# Mutational analysis of a minibinder against a DUF4160 protein

The target is a bacterial DUF4160 domain-containing protein.

Target sequence: MPSLFQIGSYKVFFWSNENNEPIHVHISKGKPAANATKVWLTSGGGCVLANNNGKIPQKELNELLEIIAAQYFLICSEWKEHFCTEEIAYYC

Starting binder sequence: SEEEEAEVDPNEPAGKRRFRRFLLRMLGKNLDILIKSTPDKAIAEKIAALKEKLGKVLASDDDKEQDEMLAELLKVLKDLAKKAQ

Computed backbone of the complex, before any changes:
């Protein structure tokens, strides 16, 4: 499980078995969990919330989404390296 | 009794300053990736100048300068990502 970075008490990561999935990250408070909040990176260079199963308060979630969008290039770079791919699939 | 309780206060400004510096460093990594990946040398030089400015702001303890730098980098990186590669 590649941990990309931490934002305060929140960990931003993706699971290592996401073969052929559209690019996305999860956010968890503390330890990574199966029901972590999920965020899609978009082909337009931003991100959108897939679900908030981790129940992150809306104000903090909005801040995290802004930060994740600003990390777009780092996230794409780590995703390509981990999945050994030059092409990124996007959900949206 | 223990320093650990005095160390962490969720409303304490010191925790917010530590987080801001960490975030500025992570945004710097995005700039490094762009410097190496962009084919336009003039754009790469502008991003490198921004990275140099970031280094000086990180070296200072000026809250206002760091807040302004953070806002600038968040916007610049989001705009560059939307423009596509």
């Amino acid at each position: 499980m590649p941990s990309l970075f931490q934002i305060g008490s929140y960990k931003v990561f993706f699971w290592s078995n996401e073969n052929n999935e559209p690019i996305h990250v999860h956010i968890s408070k503390g330890k990574p969990a199966a029901n972590a909040t999920k965020v899609w990176l978009t082909s337009g260079g931003g991100c959108v919330l897939a679900n908030n199963n981790g129940k992150i308060p809306q104000k903090e979630l909005n801040e995290l989404l802004e930060i994740i969008a600003a990390q777009y290039f780092l996230i794409c770079s780590e995703w390509k390296e981990h999945f050994c791919t030059e092409e990124i699939a996007y959900y949206c | 009794s223990e320093e650990e309780e005095a160390e962490v206060d969720p409303n304490e400004p010191a925790g917010k300053r530590r987080f801001r510096r960490f975030l500025l460093r992570m945004l710097g990594k995005n700039l490094d990736i762009l410097i190496k990946s962009t084919p336009d040398k003039a754009i790469a030089e502008k991003i490198a100048a921004l990275k140099e400015k970031l280094g000086k702001v990180l070296a200072s303890d000026d809250d206002k300068e760091q807040d302004e730098m953070l806002a600038e980098l968040l916007k610049v990186l989001k705009d560059l990502a939307k423009k596509a590669q």

All structures and effects on binding described here are a model's predictions rather than measurements.

## N30Y

Tyrosine replaces N30 in the binder's first helix. The asparagine hydrogen-bonds to target Q71 and to the backbone of F73 and L74, while resting against Q71 and L74. The mutation is predicted to diminish binding sharply. The model finds no reliable placement for the variant, probably because a bulky ring cannot reproduce the close polar contacts of a small amide.

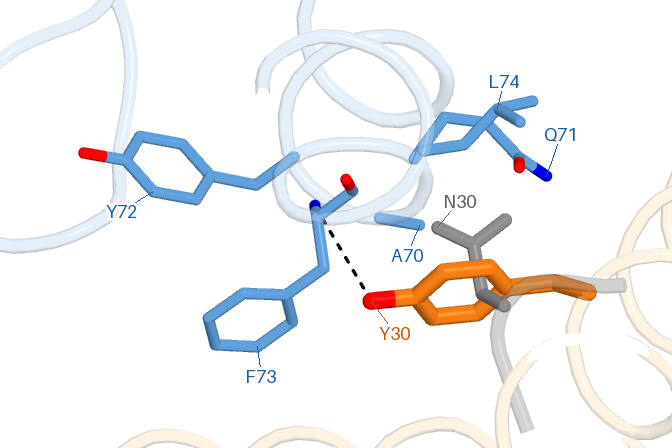
N30Y is shown with the old side chain in gray, the new one in orange, and target A70, Q71, Y72, F73 and L74 in blue. Here and below, any dashes link polar atoms that lie close in one sampled model; the text follows the consensus of the predictions, so the two can differ.

## N30R

Arginine takes the place of the same asparagine, which bridges target Q71 and the nearby backbone. By the model, this variant is far less likely to bind, and its bound geometry is uncertain. Arginine can donate hydrogen bonds, but is presumably too long to deliver them here.

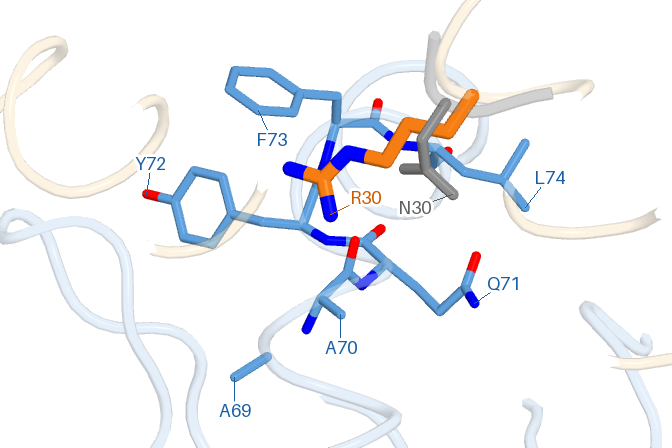
N30R is overlaid on the earlier design's pose, beside target residues A69 to L74.

## L77V

L77, in the binder's third helix, lies against target A70 and F73. Shortening it to valine is expected to hurt. V77 keeps F73 but no longer reaches A70; elsewhere, binder K78 loses target A69 and binder M26 gains target Q71. The shorter side chain likely leaves this hydrophobic patch underfilled.

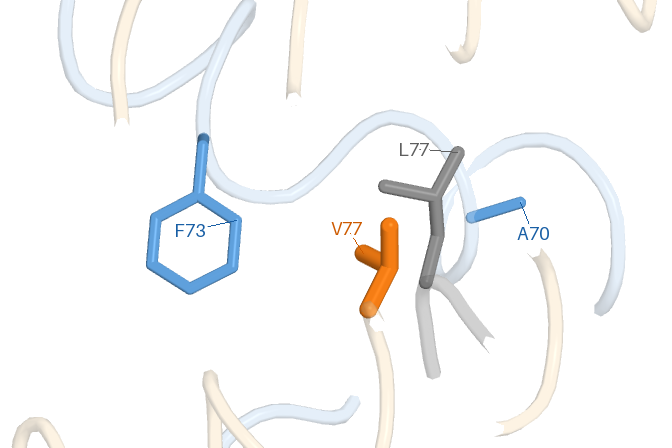
L77V is shown with target A70 and F73.

## A81T

Threonine replaces binder A81, a third-helix residue nestled among target G45, Y72 and F73. Binding is predicted to diminish greatly, and no dependable complex emerges. A recess suited to a methyl group may have no room for a branched, partly polar side chain.

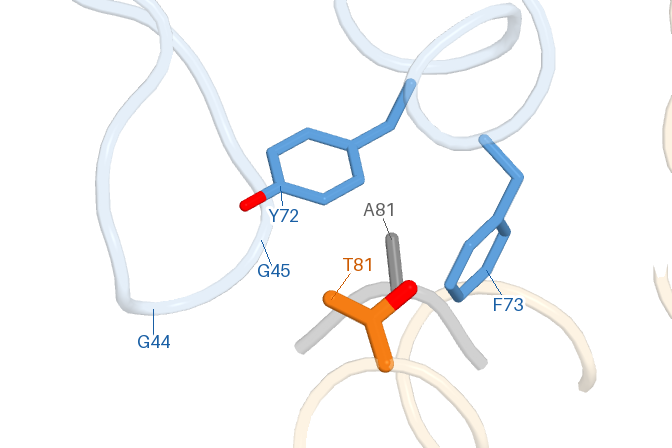
A81T appears beside target G44, G45, Y72 and F73.

## L27V

In the binder's first helix, L27 covers target A70. With valine here, the design is much less likely to bind, by the model. Its contacts cannot be assigned with confidence, but valine plausibly falls short of the target's small alanine side chain.

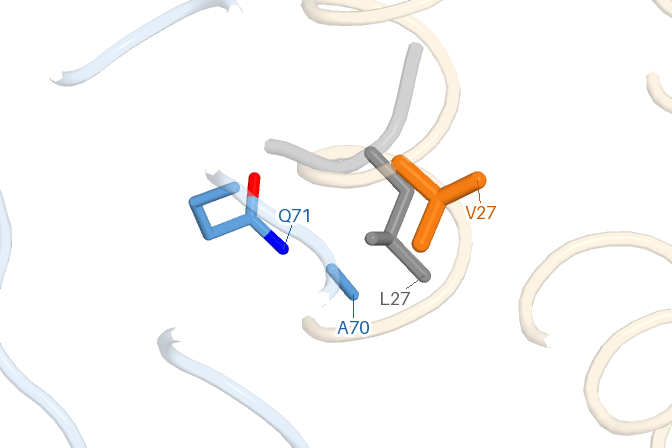
L27V is drawn with target A70 and Q71.

## A71S

Serine replaces binder A71, which sits in the third helix and makes no lasting contact with the target. Predicted binding is essentially unchanged, and the starting design remains the current lead. S71 also stays clear of the target, which probably explains why the added hydroxyl matters little.

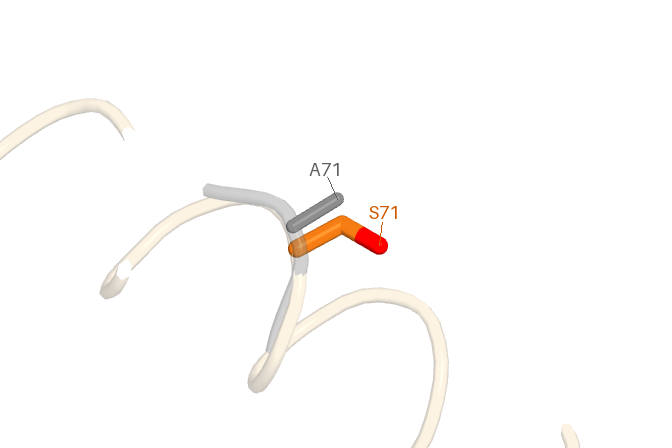
A71S is shown with no target residue close enough to draw.

## I33Y

Binder I33, in the first helix, leans on target F73 and L74. Exchanging it for tyrosine is expected to hurt badly. The model cannot settle on a bound arrangement, perhaps because the long, rigid ring crowds a surface that a compact aliphatic group fits.

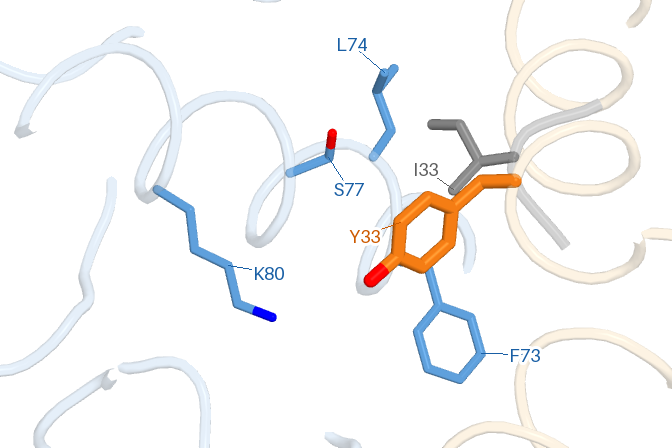
I33Y is shown near target F73, L74, S77 and K80.

## A81V

This variant puts valine where binder A81 meets target G45, Y72 and F73. The model rates it far less likely to bind and gives it no trustworthy position. Valine resembles threonine in shape but lacks the hydroxyl, so their shared outcome points to bulk more than polarity.

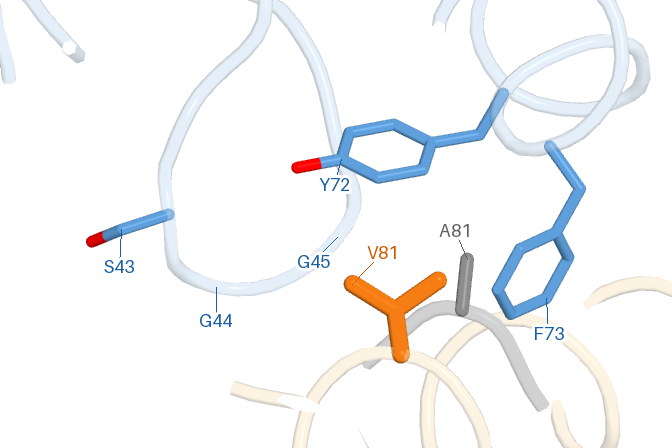
A81V appears with target S43, G44, G45, Y72 and F73.

## I33L

Binder I33, in contact with target F73 and L74, becomes its isomer leucine. The change is predicted to diminish binding, though less than tyrosine does. L33 retains those neighbors and also reaches target S77, so the contacts alone do not explain the decline. Isoleucine's branching may simply match the surface better.

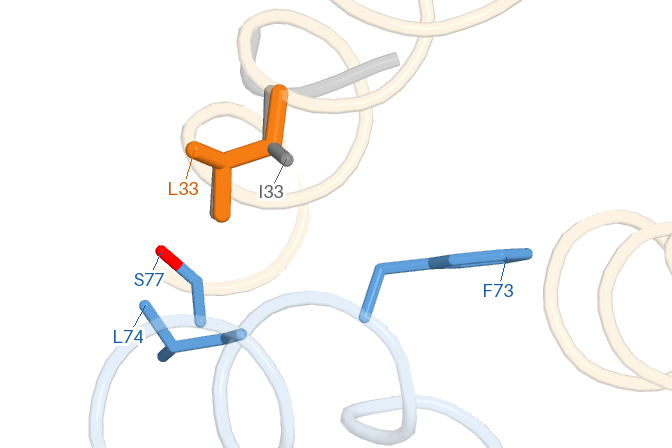
I33L is drawn beside target F73, L74 and S77.

## A81L

Leucine is substituted for binder A81, again facing target G45, Y72 and F73. It is expected to hurt severely, and the modelled complex is unreliable. Moving the branch point away from the backbone brings no rescue, which suggests that size itself is limiting.

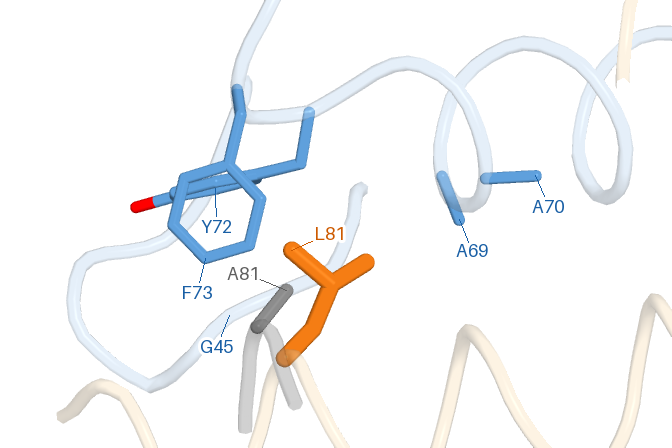
A81L is shown among target G45, A69, A70, Y72 and F73.

## N30H

Histidine replaces binder N30, the hydrogen-bond partner of target Q71 and the F73 and L74 backbone. By the model, binding becomes much less likely, with no well-defined docking. Histidine can both donate and accept hydrogen bonds, as asparagine does, but its larger ring probably misplaces those groups.

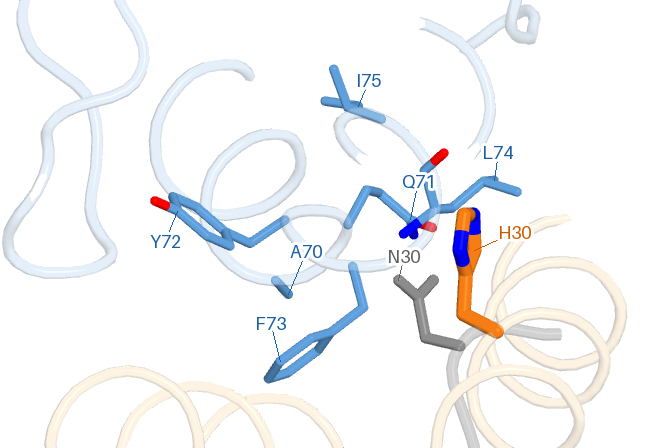
N30H is superimposed on the earlier design's pose, with target residues A70 to I75.

## N30E

Here glutamate stands in for binder N30 and its amide links to target Q71 and the neighboring backbone. This is predicted to diminish binding steeply, leaving the binder's placement unresolved. Glutamate is longer and, when charged, cannot donate a hydrogen bond. Taken together, the substitutions imply a need for both the length and the chemistry of asparagine.

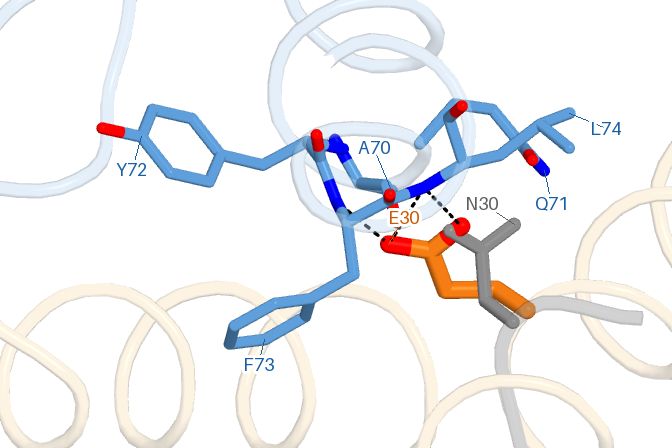
N30E appears alongside target residues A70 to L74.

## L27W

Binder L27, which rests on target A70, is enlarged to tryptophan. The mutation is expected to hurt greatly, and yields no credible bound structure. Since valine also fares poorly, the space over A70 seems matched to leucine, with the indole likely overfilling it.

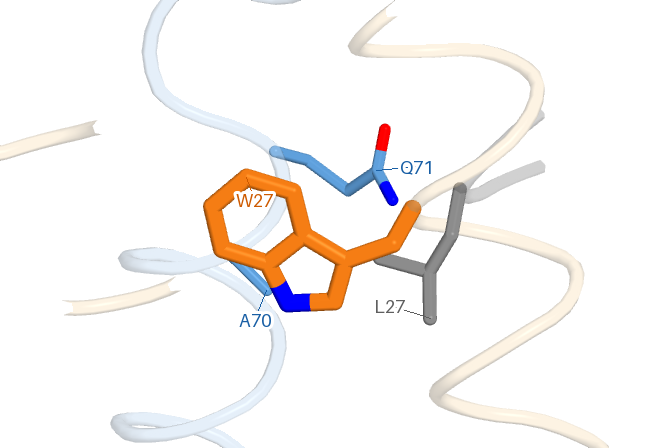
L27W is shown next to target A70 and Q71.

## L77Y

Tyrosine replaces binder L77 against target A70 and F73. The variant is far less likely to bind according to the model, which cannot position it reliably. Where valine appears too short, tyrosine is probably too large and may also bury a hydroxyl without a partner.

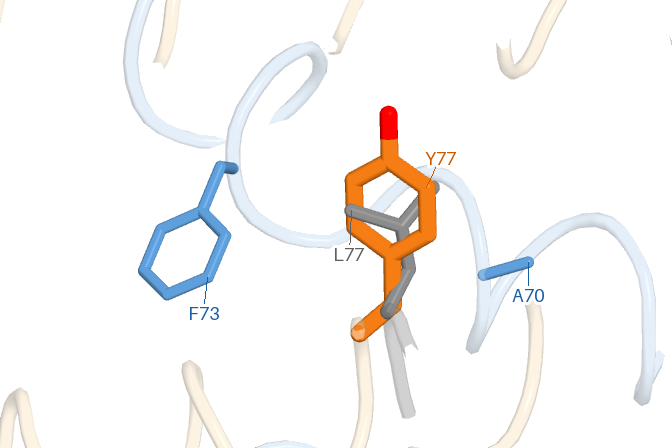
L77Y is drawn with target A70 and F73.

## L74M

L74, in the binder's third helix, touches target I67. Methionine at this position is predicted to boost binding, and the variant becomes the current lead. M74 keeps I67 and extends to target E66 and A70. Its flexible, unbranched chain likely lies along more of the target helix than leucine can.

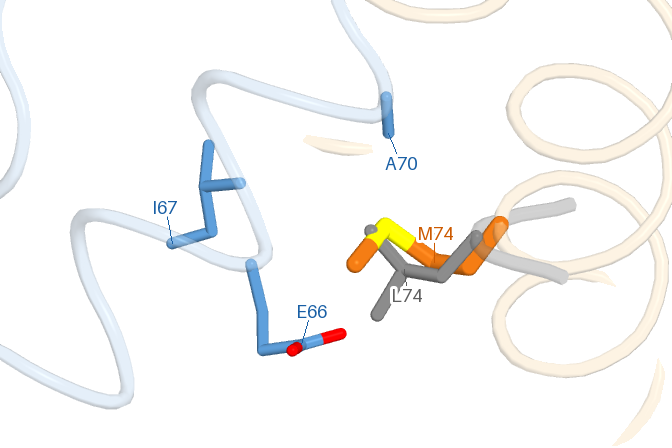
L74M appears beside target E66, I67 and A70.

## L80E

On the L74M background, glutamate replaces binder L80, a third-helix neighbor of target F73. The design is more likely to bind, by the model, and the mutation is carried forward. E80 still lies against F73, so the contacts offer no clear explanation. Possibly its methylene groups preserve the packing while the carboxylate faces solvent.

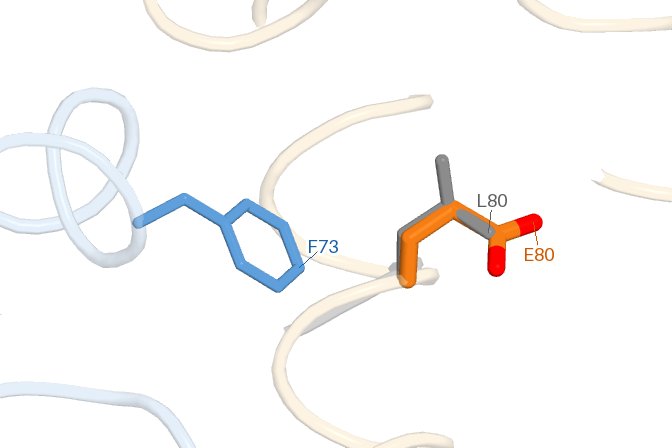
L80E is shown with target F73.

## F22Y

In the current lead, F22 of the binder's first helix contacts Q6 on a target strand. Converting it to tyrosine is expected to help, and F22Y joins L74M/L80E. Y22 sits against target F5 and Q6 and hydrogen-bonds to the Q6 backbone, while binder N30 and A84 gain packing against target F73. The hydroxyl probably anchors the ring to the strand without sacrificing aromatic contact.

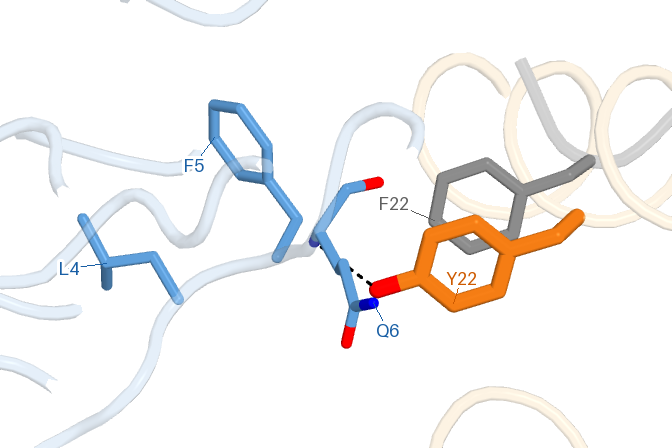
F22Y is drawn alongside target L4, F5 and Q6.

## S37E

Binder S37, in the first helix, has no persistent partner on the target. Changing it to glutamate leaves predicted binding about the same, so the current lead keeps serine. E37 forms no steady contact either, and its charge presumably remains in solvent.

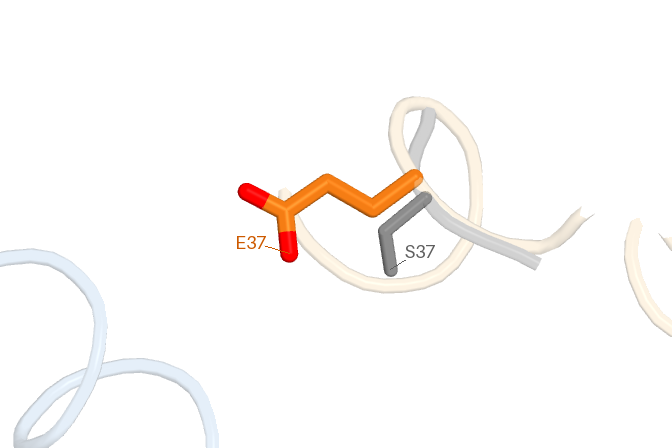
S37E appears without target residues, as none lies near enough to draw.

## A84R

Arginine replaces A84, which touches target F73 from the end of the binder's third helix. By the model, the variant is about as likely to bind as the current lead, and it is not retained. R84 keeps the F73 contact and adds nothing new, suggesting that its extra length points away from the interface.

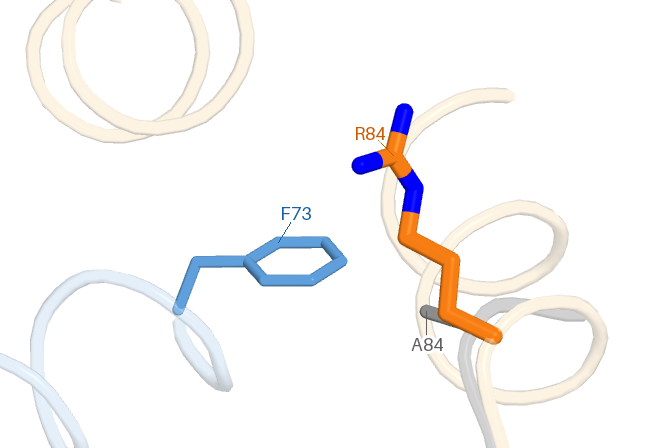
A84R is shown beside target F73.

## The resulting design and what the target favors

The best design overall is F22Y/L74M/L80E, which the model rates far more likely to bind than the starting binder.

Final binder sequence: SEEEEAEVDPNEPAGKRRFRRYLLRMLGKNLDILIKSTPDKAIAEKIAALKEKLGKVLASDDDKEQDEMLAELMKVLKDEAKKAQ

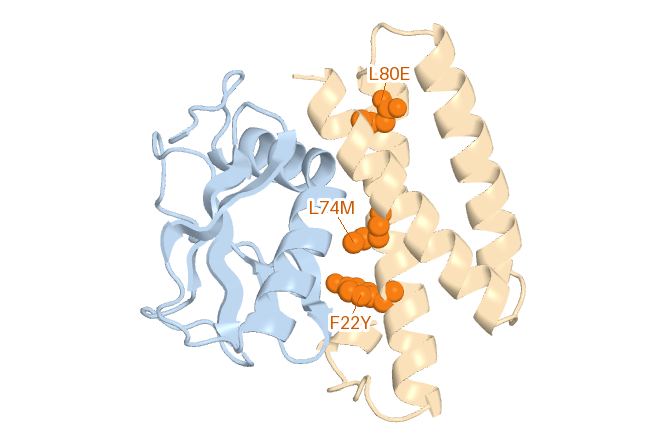
The whole final complex shows the target in pale blue and the binder in pale orange, with the F22Y/L74M/L80E side chains as orange spheres.

The predictions favor a binder whose first and third helices fit closely over the target's helical surface from E66 to S77, centered on A70 and F73. Binder position 30 favors asparagine, whose amide bonds to target Q71 and the backbone of F73 and L74; tyrosine, arginine, histidine and glutamate are all strongly disfavored. Binder position 81 favors a small alanine against target G45, Y72 and F73, where even threonine or valine appears too large.

Around these, the model prefers medium-sized aliphatic side chains on the binder: leucine at 27 and 77 over target A70, and isoleucine at 33 against target F73 and L74. Large aromatics at these positions, shortening either leucine to valine, and even swapping the isoleucine for leucine are all expected to hurt. In the final model, binder F19, L23, M26 and L34 supply further hydrophobic contact and binder K78 forms a salt bridge with target E66, although no variant tests these positions.

Predicted binding benefits from a flexible methionine at binder position 74 spanning target E66, I67 and A70, a tyrosine at 22 that reaches the target's Q6 backbone, and, for less evident reasons, a glutamate at 80. The substitutions tried at binder positions 37, 71 and 84 make little difference. Overall, the predictions favor preserving the size and shape of the central side chains while refining packing and polar contacts around them.